Client: An isoleucine on a target helix, right beside a glutamate, sits under my nanobody's loops. The target is a helix-hairpin-helix domain-containing protein from Ferrimonas lipolytica.

Target sequence: MSADKGTTTAAVKAPVSATSKAQSSKNRVNINSASATQLANGLTGIGAKKAQAIVEFRSTHGKFKNINELSKVKGIGAELIAKNIERIAL

Starting nanobody: QVKLQQSGGGLVQPGGSLRLSCAASESILGFTMIGWYRQAPGNQRELVATIIGEDLIYYADSVKGRFTISRDNAKNTVYLQMNNLEPGDTAVYYCNLHRIDGSSNFAGYWGQGTQVTVSS

Here is the predicted structure of the unmutated complex.
């Protein structure tokens, strides 16, 4: 859903598109607290191996302080982060 | 709410250049992702280029080496420099800024779209 946003909710016209307003964190996955299963279920292109790598990274290096640090996890780069930007919480 | 005003598109011949601009109504320093998407008729919208955080940059394979994303924080503006344009670059281009507020809030904003047409 993309085109009619500029709009209201949504949508602008949109309808619910993500128009120009803030959204809640509903349906987002917190990369600092979620289990590997929750990460794999909630993030596109991140399966069990990458989800486990996220958990291991934060266990070893501490909680993610910003989204850039997620790119330090093996197998996770800018494209995958961009694809999931609406699904990630810190 | 942040408003995004785009400019800089138009008709250009193959091999030509354009620079797209996207001016935000407030500071862009707080956005976790700023980027450009495009959508040609009949196709899904695709990510073209993005800056994530401070310095993580991604380009789609189809534009690498020809397009450059940049920003001017003092002017609250994001740019896409498009060089060596090809007919396959014809699309409506959208800028998009995302912010993750606090612990859980997400805010995404889209510009109105700018037509780019590459045709002889």
């Amino acid at each position: 859903m993309s085109a009619d946003k500029g709009t209201t909710t949504a949508a602008v016209k949109a309808p619910v598109s993500a128009t120009s307003k803030a959204q809640s964190s509903k349906n987002r996955v917190n990369i600092n607290s979620a289990s590997a299963t929750q990460l794999a279920n909630g993030l596109t292109g991140i399966g069990a191996k990458k989800a486990q790598a996220i958990v291991e990274f934060r266990s070893t290096h501490g909680k993610f302080k910003n989204i850039n640090e997620l790119s330090k996890v093996k197998g996770i780069g800018a494209e995958l982060i961009a694809k999931n930007i609406e699904r990630i919480a810190l | 709410q942040v408003k995004l005003q785009q400019s800089g598109g138009g008709l250009v011949q193959p091999g030509g250049s354009l620079r797209l601009s996207c001016a935000a109504s407030e500071s862009i320093l707080g956005f976790t992702m700023i980027g450009w998407y495009r959508q040609a008729p009949g196709n899904q919208r695709e990510l073209v280029a993005t800056i994530i955080g401070e310095d993580l940059i991604y380009y789609a394979d189809s534009v690498k080496g020809r397009f450059t994303i940049s920003r001017d924080n003092a002017k609250n503006t994001v740019y896409l420099q498009m060089n060596n344009l090809e007919p396959g670059d014809t699309a409506v281009y959208y800028c998009n800024l995302h912010r993750i507020d606090g612990s859980s809030n997400f805010a995404g904003y889209w510009g109105q779209g700018t037509q780019v047409t590459v045709s002889s």

Consultant: That is the target's I85, next to E86. Structures and outcomes here are all computed, so each verdict reflects a modelled interface rather than an experiment. Numbering runs sequentially along each chain, not by an antibody scheme. Mutated positions belong to the binder, and the residues they touch belong to the target. Each mutant is compared with the template, the best design so far.

Client: Take T to Y at position 50 and L to E at position 56 in CDR2, with I to S at position 100 in CDR3. T50 grazes A82, L56 rests on S71 and A78, and I100 on I85.

Consultant: That mutant is a poorer predicted binder, with no reliable pose. Trading two hydrophobic side chains for polar ones may cost packing.

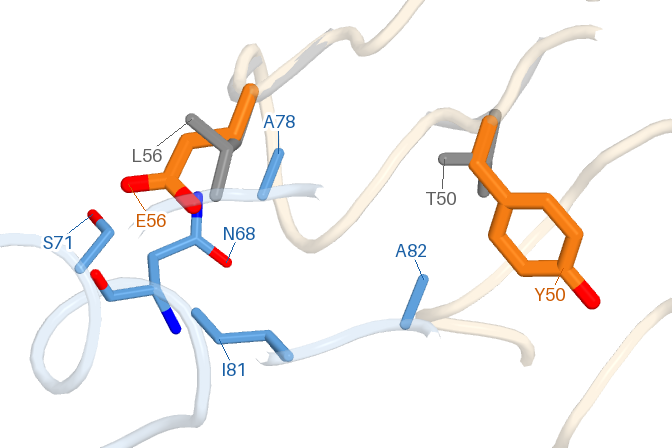
L to E at position 56 and T to Y at position 50 near target N68, S71, A78 and A82, with old side chains gray, new ones orange and the target blue. Throughout, dashed lines are the polar contacts of just the one model drawn; a bond that most other predictions lack is treated as absent in the text.

Client: What about Y to S at position 58 and N to D at position 105? Y58 covers A78 and E79; N105 has a backbone hydrogen bond with R28.

Consultant: Again a poorer predicted binder, and its placement is uncertain. Serine probably cannot cover what the ring does.

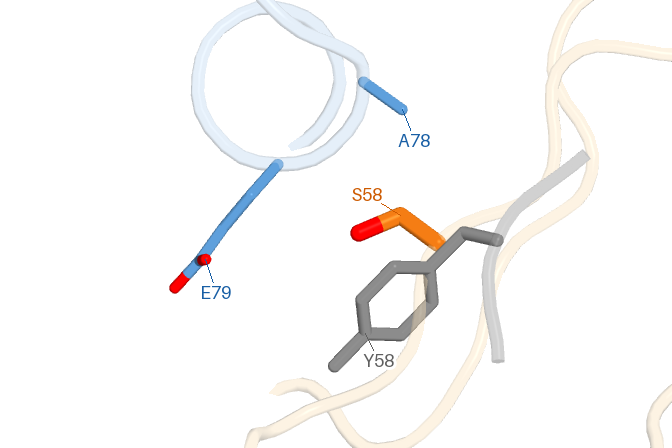
Y to S at position 58, with target A78 and E79.

Client: G to Y at position 53, which skims N68, and L to I at position 56, over S71 and A78?

Consultant: The result is a much poorer predicted binder, without a dependable pose. A ring may not fit where glycine sits.

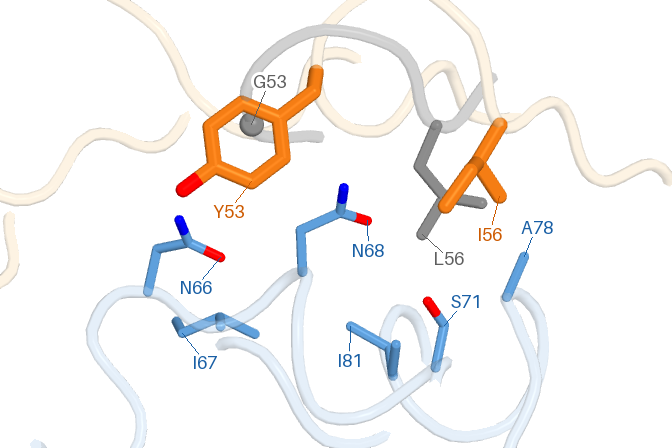
L to I at position 56 and G to Y at position 53, near target N68, S71 and A78.

Client: I to W at position 52 and Y to Q at position 109? I52 packs against A78, I81 and A82, with a backbone hydrogen bond to N68. Y109 touches K21.

Consultant: This too is a far poorer predicted binder with no settled pose. Tryptophan may be too large for that patch.

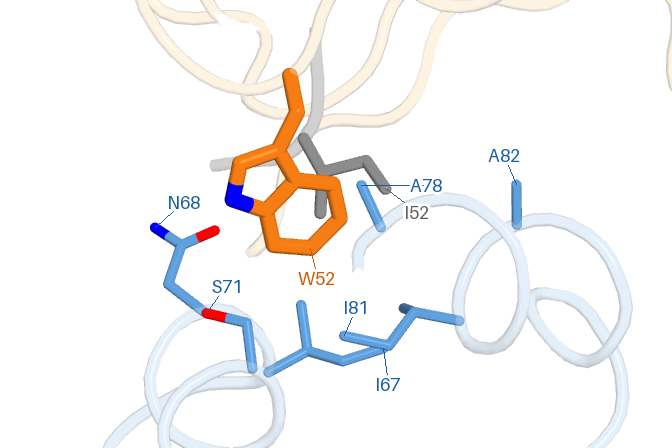
I to W at position 52, with target N68, A78, I81 and A82.

Client: M to F at position 33 in CDR1, against A82 and I85, and F to K at position 106, against E86?

Consultant: It is a comparable predicted binder, so the template stays. In a shifted pose, F33 keeps methionine's partners, while K106 only brushes S24. Position 33 seems to accept another hydrophobic shape.

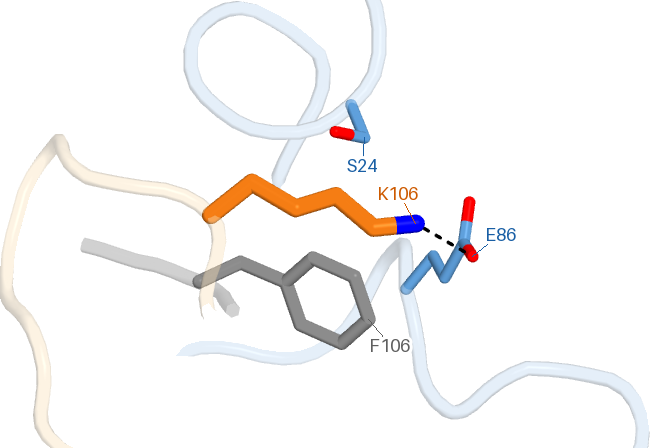
F to K at position 106, with target S24 and E86.

Client: T to V at position 32, on I67, and S to G at position 103, just reaching A89?

Consultant: Together they make a far better predicted binder, our new template. V32 stays on I67, and G103 has no lasting contact. The pose moves: binder H98 now hydrogen-bonds to E86, and binder S104 pairs backbones with L90, while the bonds from D55 to N68 and N105 to R28 go. Valine plausibly suits the nonpolar I67, and glycine may let CDR3 settle, but their shares cannot be separated.

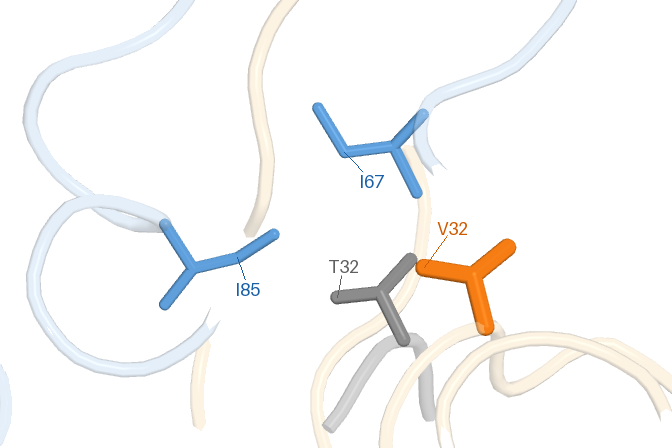
T to V at position 32, with target I67 and I85.

Client: L to Y at position 56 and S to R at position 104? L56 still lies on S71 and A78; S104 touches A89 and L90 besides its backbone bond.

Consultant: An equivalent predicted binder, so neither is kept. Y56 adds a hydrogen bond to the backbone of A78, without evident benefit. R104 retains the L90 bond, which involves no side chain.

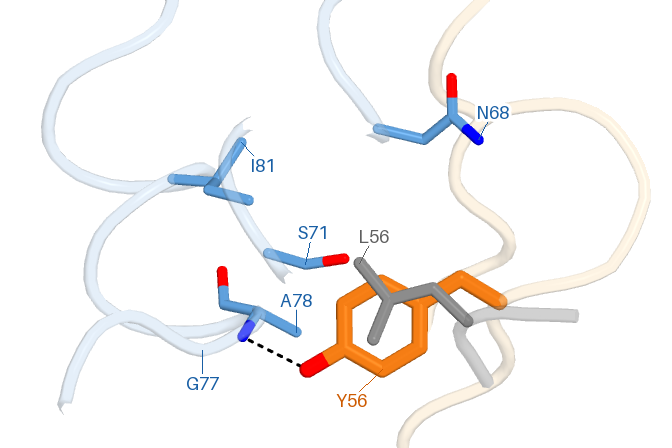
L to Y at position 56, with target S71 and A78.

Client: T to R at position 50, F to Y at position 106 and Y to R at position 109? T50 grazes A78 and A82, and Y109 is now free. F106 meets I67, I85, I88 and L90, with a backbone bond to R28.

Consultant: That gives a much poorer predicted binder with no trustworthy pose. Arginine may crowd the two alanines, though any of these mutations could contribute.

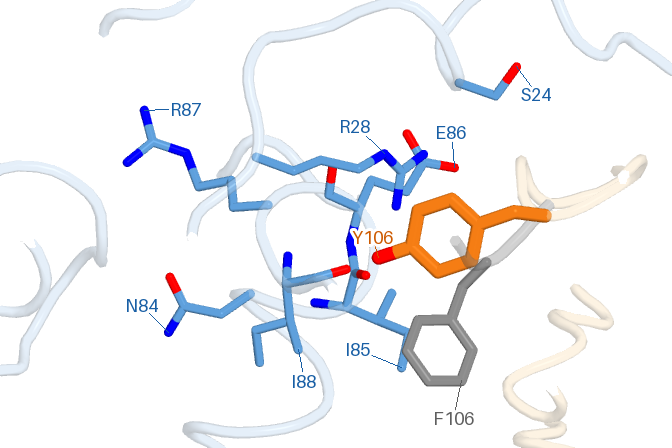
F to Y at position 106, with target R28, I85 and I88.

Client: G to R at position 30, V to T at position 32 and G to S at position 103? Only V32 has a steady partner, I67.

Consultant: A poorer predicted binder results. T32 still meets I67, S103 grazes R28 and A89, and R30 finds nothing. Binder hydrogen bonds to E79, E86 and L90 disappear. Undoing the earlier pair probably explains this, although R30 comes along too.

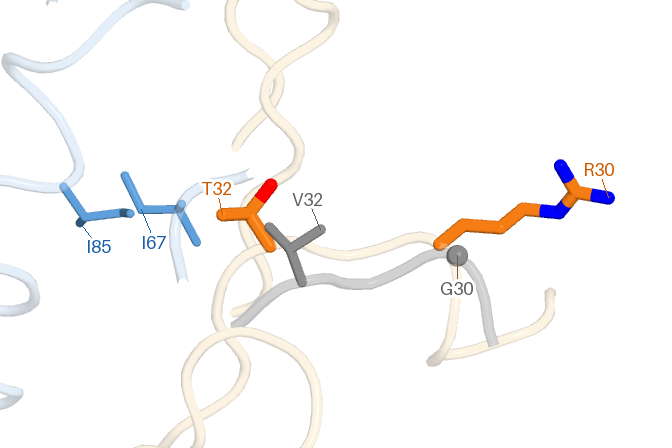
V to T at position 32 and G to R at position 30, with target I67 and I85.

Client: N to R at position 105, which leans on R28, and G to L at position 108, barely reaching E86?

Consultant: This one is a poorer predicted binder. Both new side chains make only glancing contacts, and CDR3 loses its backbone bonds to L90 and R28. The added bulk may displace the loop.

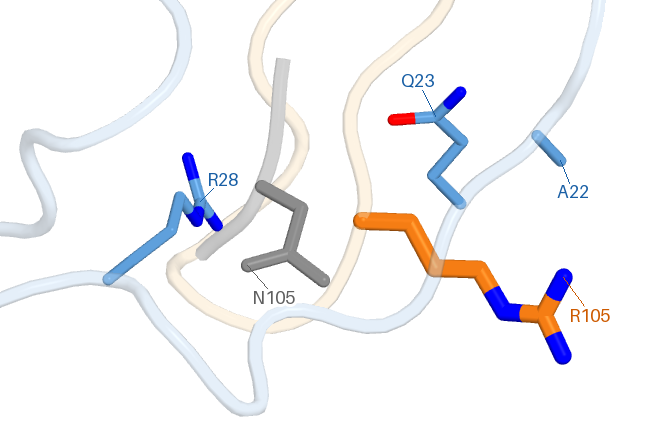
N to R at position 105, with target A22, Q23 and R28.

Client: L to N at position 56, on S71 and A78, and N to I at position 105, on R28?

Consultant: Here is a better predicted binder, which becomes the template. N56 hydrogen-bonds to N68 and S71 while still touching A78. I105 lies against R28, and binder T50 settles onto A78 and A82. The amide likely suits that polar edge, and isoleucine may suit arginine's hydrocarbon stem; either could supply the gain.

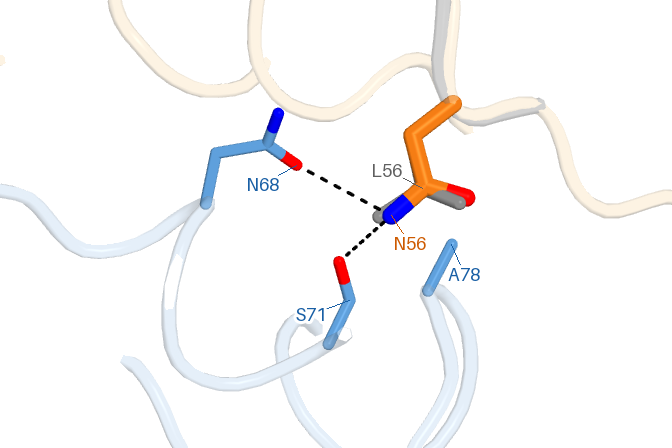
L to N at position 56, with target N68, S71 and A78.

Client: S to E at position 104 and G to E at position 108? S104 holds the L90 backbone bond, and G108 skims E86.

Consultant: The mutant is a far poorer predicted binder and docks differently. E104 swaps L90 for a backbone bond with R28, and E108 lands near E86, where the like charges probably repel.

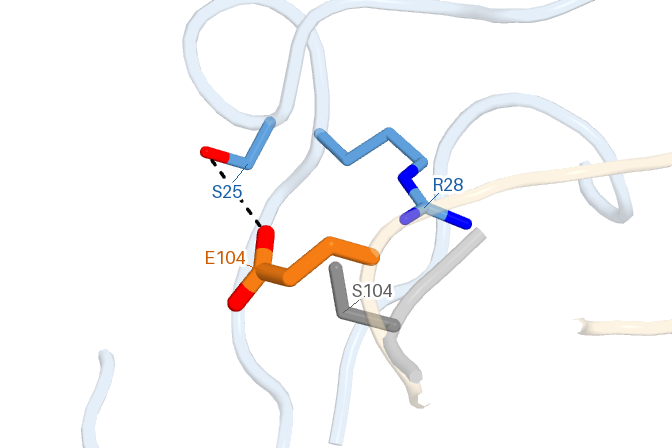
S to E at position 104, with target S25 and R28.

Client: T to G at position 50, on A78 and A82, and N to M at position 56, bonded to N68 and S71?

Consultant: Those yield a much poorer predicted binder. G50 loses contact, and M56 packs against S71, A78 and I81 without hydrogen bonds. Binder Y58 also loses its bond to E79. Extra hydrophobic contact apparently cannot offset these losses.

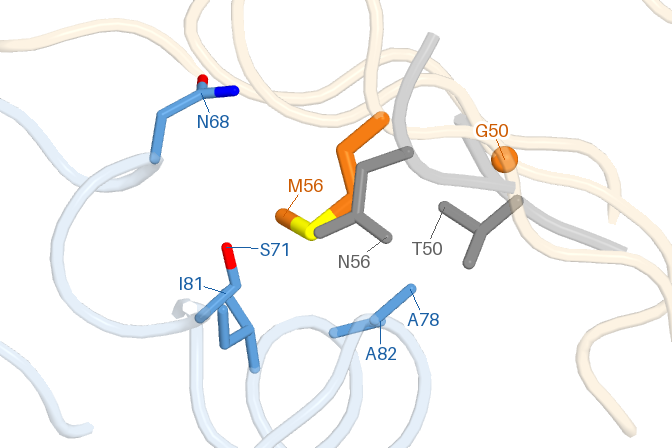
N to M at position 56 and T to G at position 50, with target N68, S71, A78 and A82.

Client: M to L at position 33, on A82 and I85, and S to G at position 104, paired with L90?

Consultant: It is neither a better nor a poorer predicted binder, and the template stands. L33 keeps both partners, and G104 keeps the backbone bond, suggesting serine's side chain is dispensable.

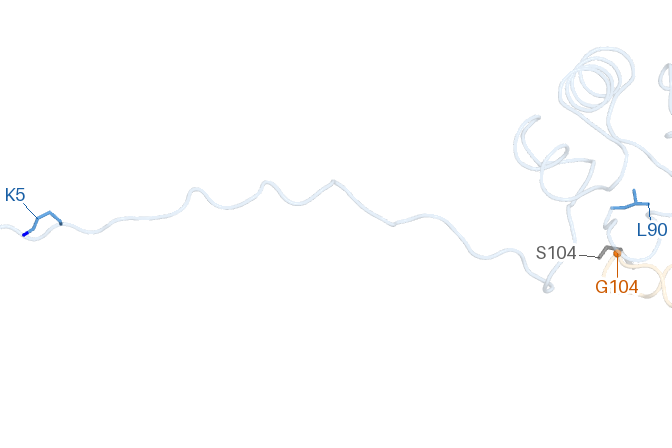
S to G at position 104, with target K5 and L90.

Client: I to L at position 52 and F to R at position 106? I52 touches N68, A78, I81 and A82; F106 touches I67, I85 and L90.

Consultant: A far poorer predicted binder. L52 keeps only N68 and I81, so branching may matter there. R106 gives up the hydrophobic contacts and sits near R28, probably repelled by it. Binder H98 loses its bond to E86.

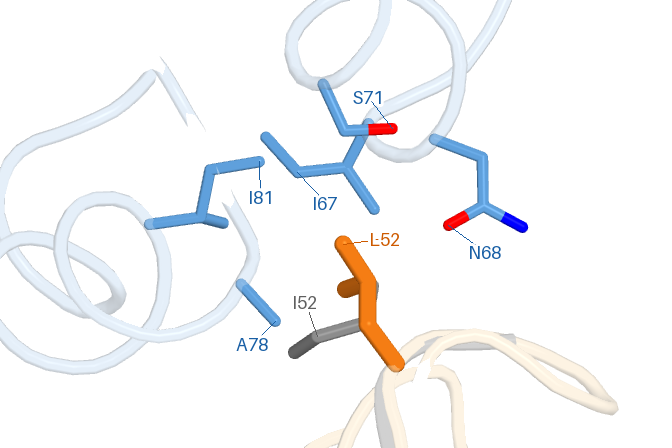
I to L at position 52, with target N68, A78 and I81.

Client: Y to L at position 58 and G to P at position 102? Y58 covers A78 and E79 and hydrogen-bonds to the latter; G102 has no steady partner.

Consultant: That pair makes a much poorer predicted binder. L58 touches both residues but cannot hydrogen-bond, and binder L47 and T50 lose their packing. The missing hydroxyl is a plausible cause, though P102, still without contacts, could distort CDR3.

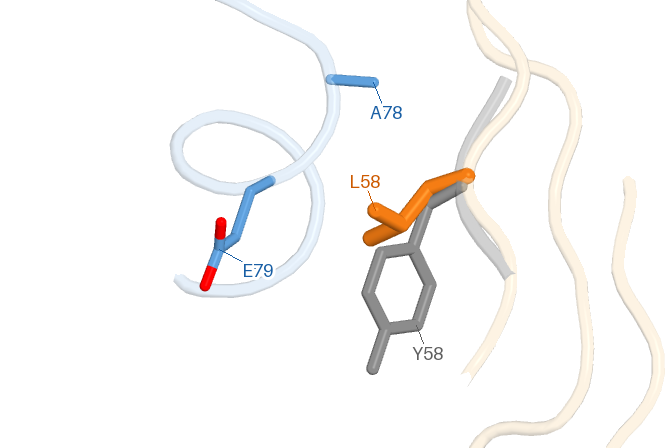
Y to L at position 58, with target A78 and E79.

Client: V to M at position 32, G to T at position 102 and F to Y at position 106? V32 meets I67, G102 nothing, and F106 meets I67, I85 and L90.

Consultant: This is a better predicted binder, and all three enter the template. M32 spans N66, I67 and N68, while T102 stays clear. Y106 leaves L90 but keeps I67 and I85, adding a hydrogen bond to the backbone of I67. Longer reach and that bond probably help. The earlier setback with Y106 may therefore reflect its accompanying arginines.

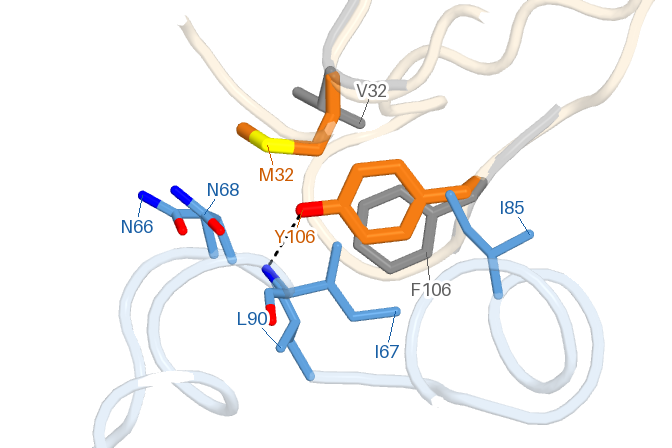
F to Y at position 106 and V to M at position 32, with target N66, I67, N68 and I85.

Client: S to E at position 104, paired with L90, and G to D at position 108, beside E86?

Consultant: The outcome is a far poorer predicted binder. E104 loses L90, and D108 puts negative charge near E86. Repulsion again seems likely, but both acidic mutants carry E104, so the blame may be shared.

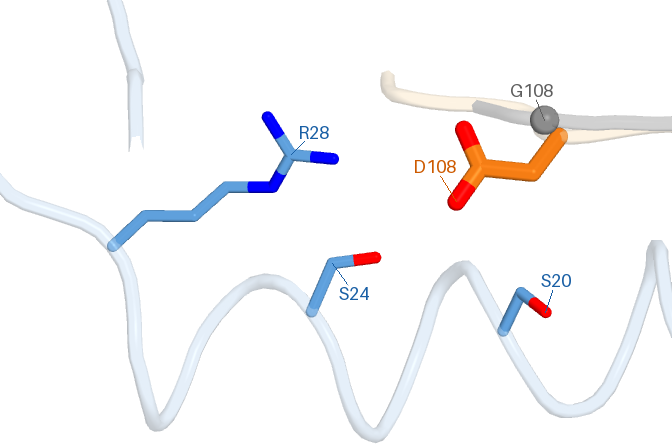
G to D at position 108, with target S20, S24 and R28.

Client: I to V at position 57, grazing A78, and G to L at position 103, which has no steady contact?

Consultant: It is a poorer predicted binder. Neither position changes partners, and binder I100 even gains L90, so the contacts do not explain the drop.

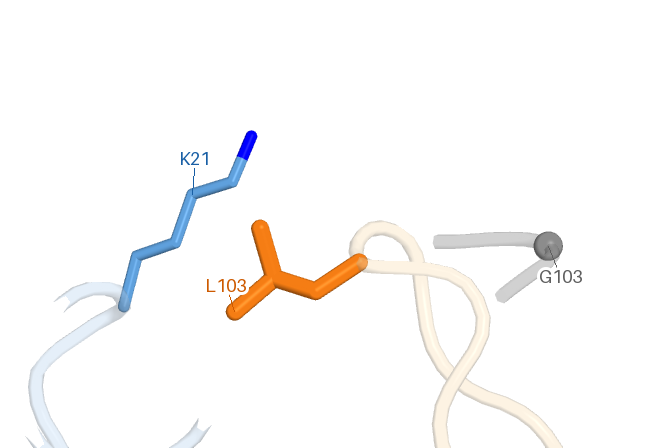
G to L at position 103, with target K21.

Client: Which design is best overall?

Consultant: The template carrying M32, N56, T102, G103, I105 and Y106. It is a far better predicted binder than the start, with a confidently modelled interface.

Final sequence: QVKLQQSGGGLVQPGGSLRLSCAASESILGFMMIGWYRQAPGNQRELVATIIGEDNIYYADSVKGRFTISRDNAKNTVYLQMNNLEPGDTAVYYCNLHRIDTGSIYAGYWGQGTQVTVSS

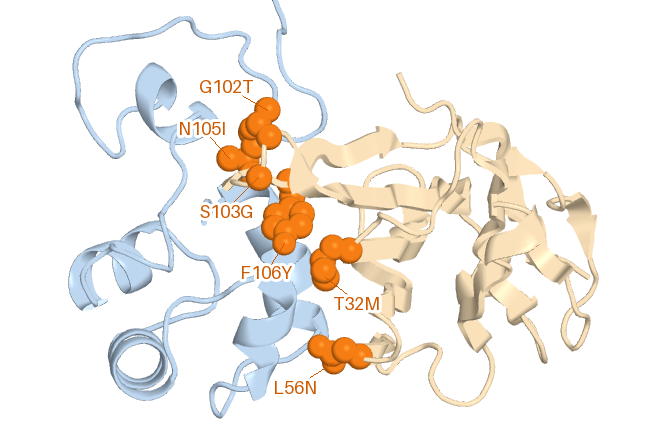
The final complex, target pale blue and binder pale orange, with side chains that differ from the start as orange spheres.

Client: So what does this target want?

Consultant: The predictions favor hydrophobic cover over target I67, A78, I81, A82 and I85. On the binder, that means methionine at 32, methionine or a similar hydrophobic residue at 33, compact threonine at 50, isoleucine at 52 and tyrosine at 106, which also bonds to the backbone of I67.

Around that core they favor hydrogen bonds from binder N56 to target N68, Y58 to E79, H98 to E86, and the backbone at 104 to L90, with isoleucine at 105 against R28 and glycine at 103 and 108.

They disfavor acidic residues at 104 and 108 together, arginine at 105 or 106 near target R28, bulk at 50, 52 or 53, and losing the tyrosine at 58. Because the mutations come in groups, each single-position preference remains an inference.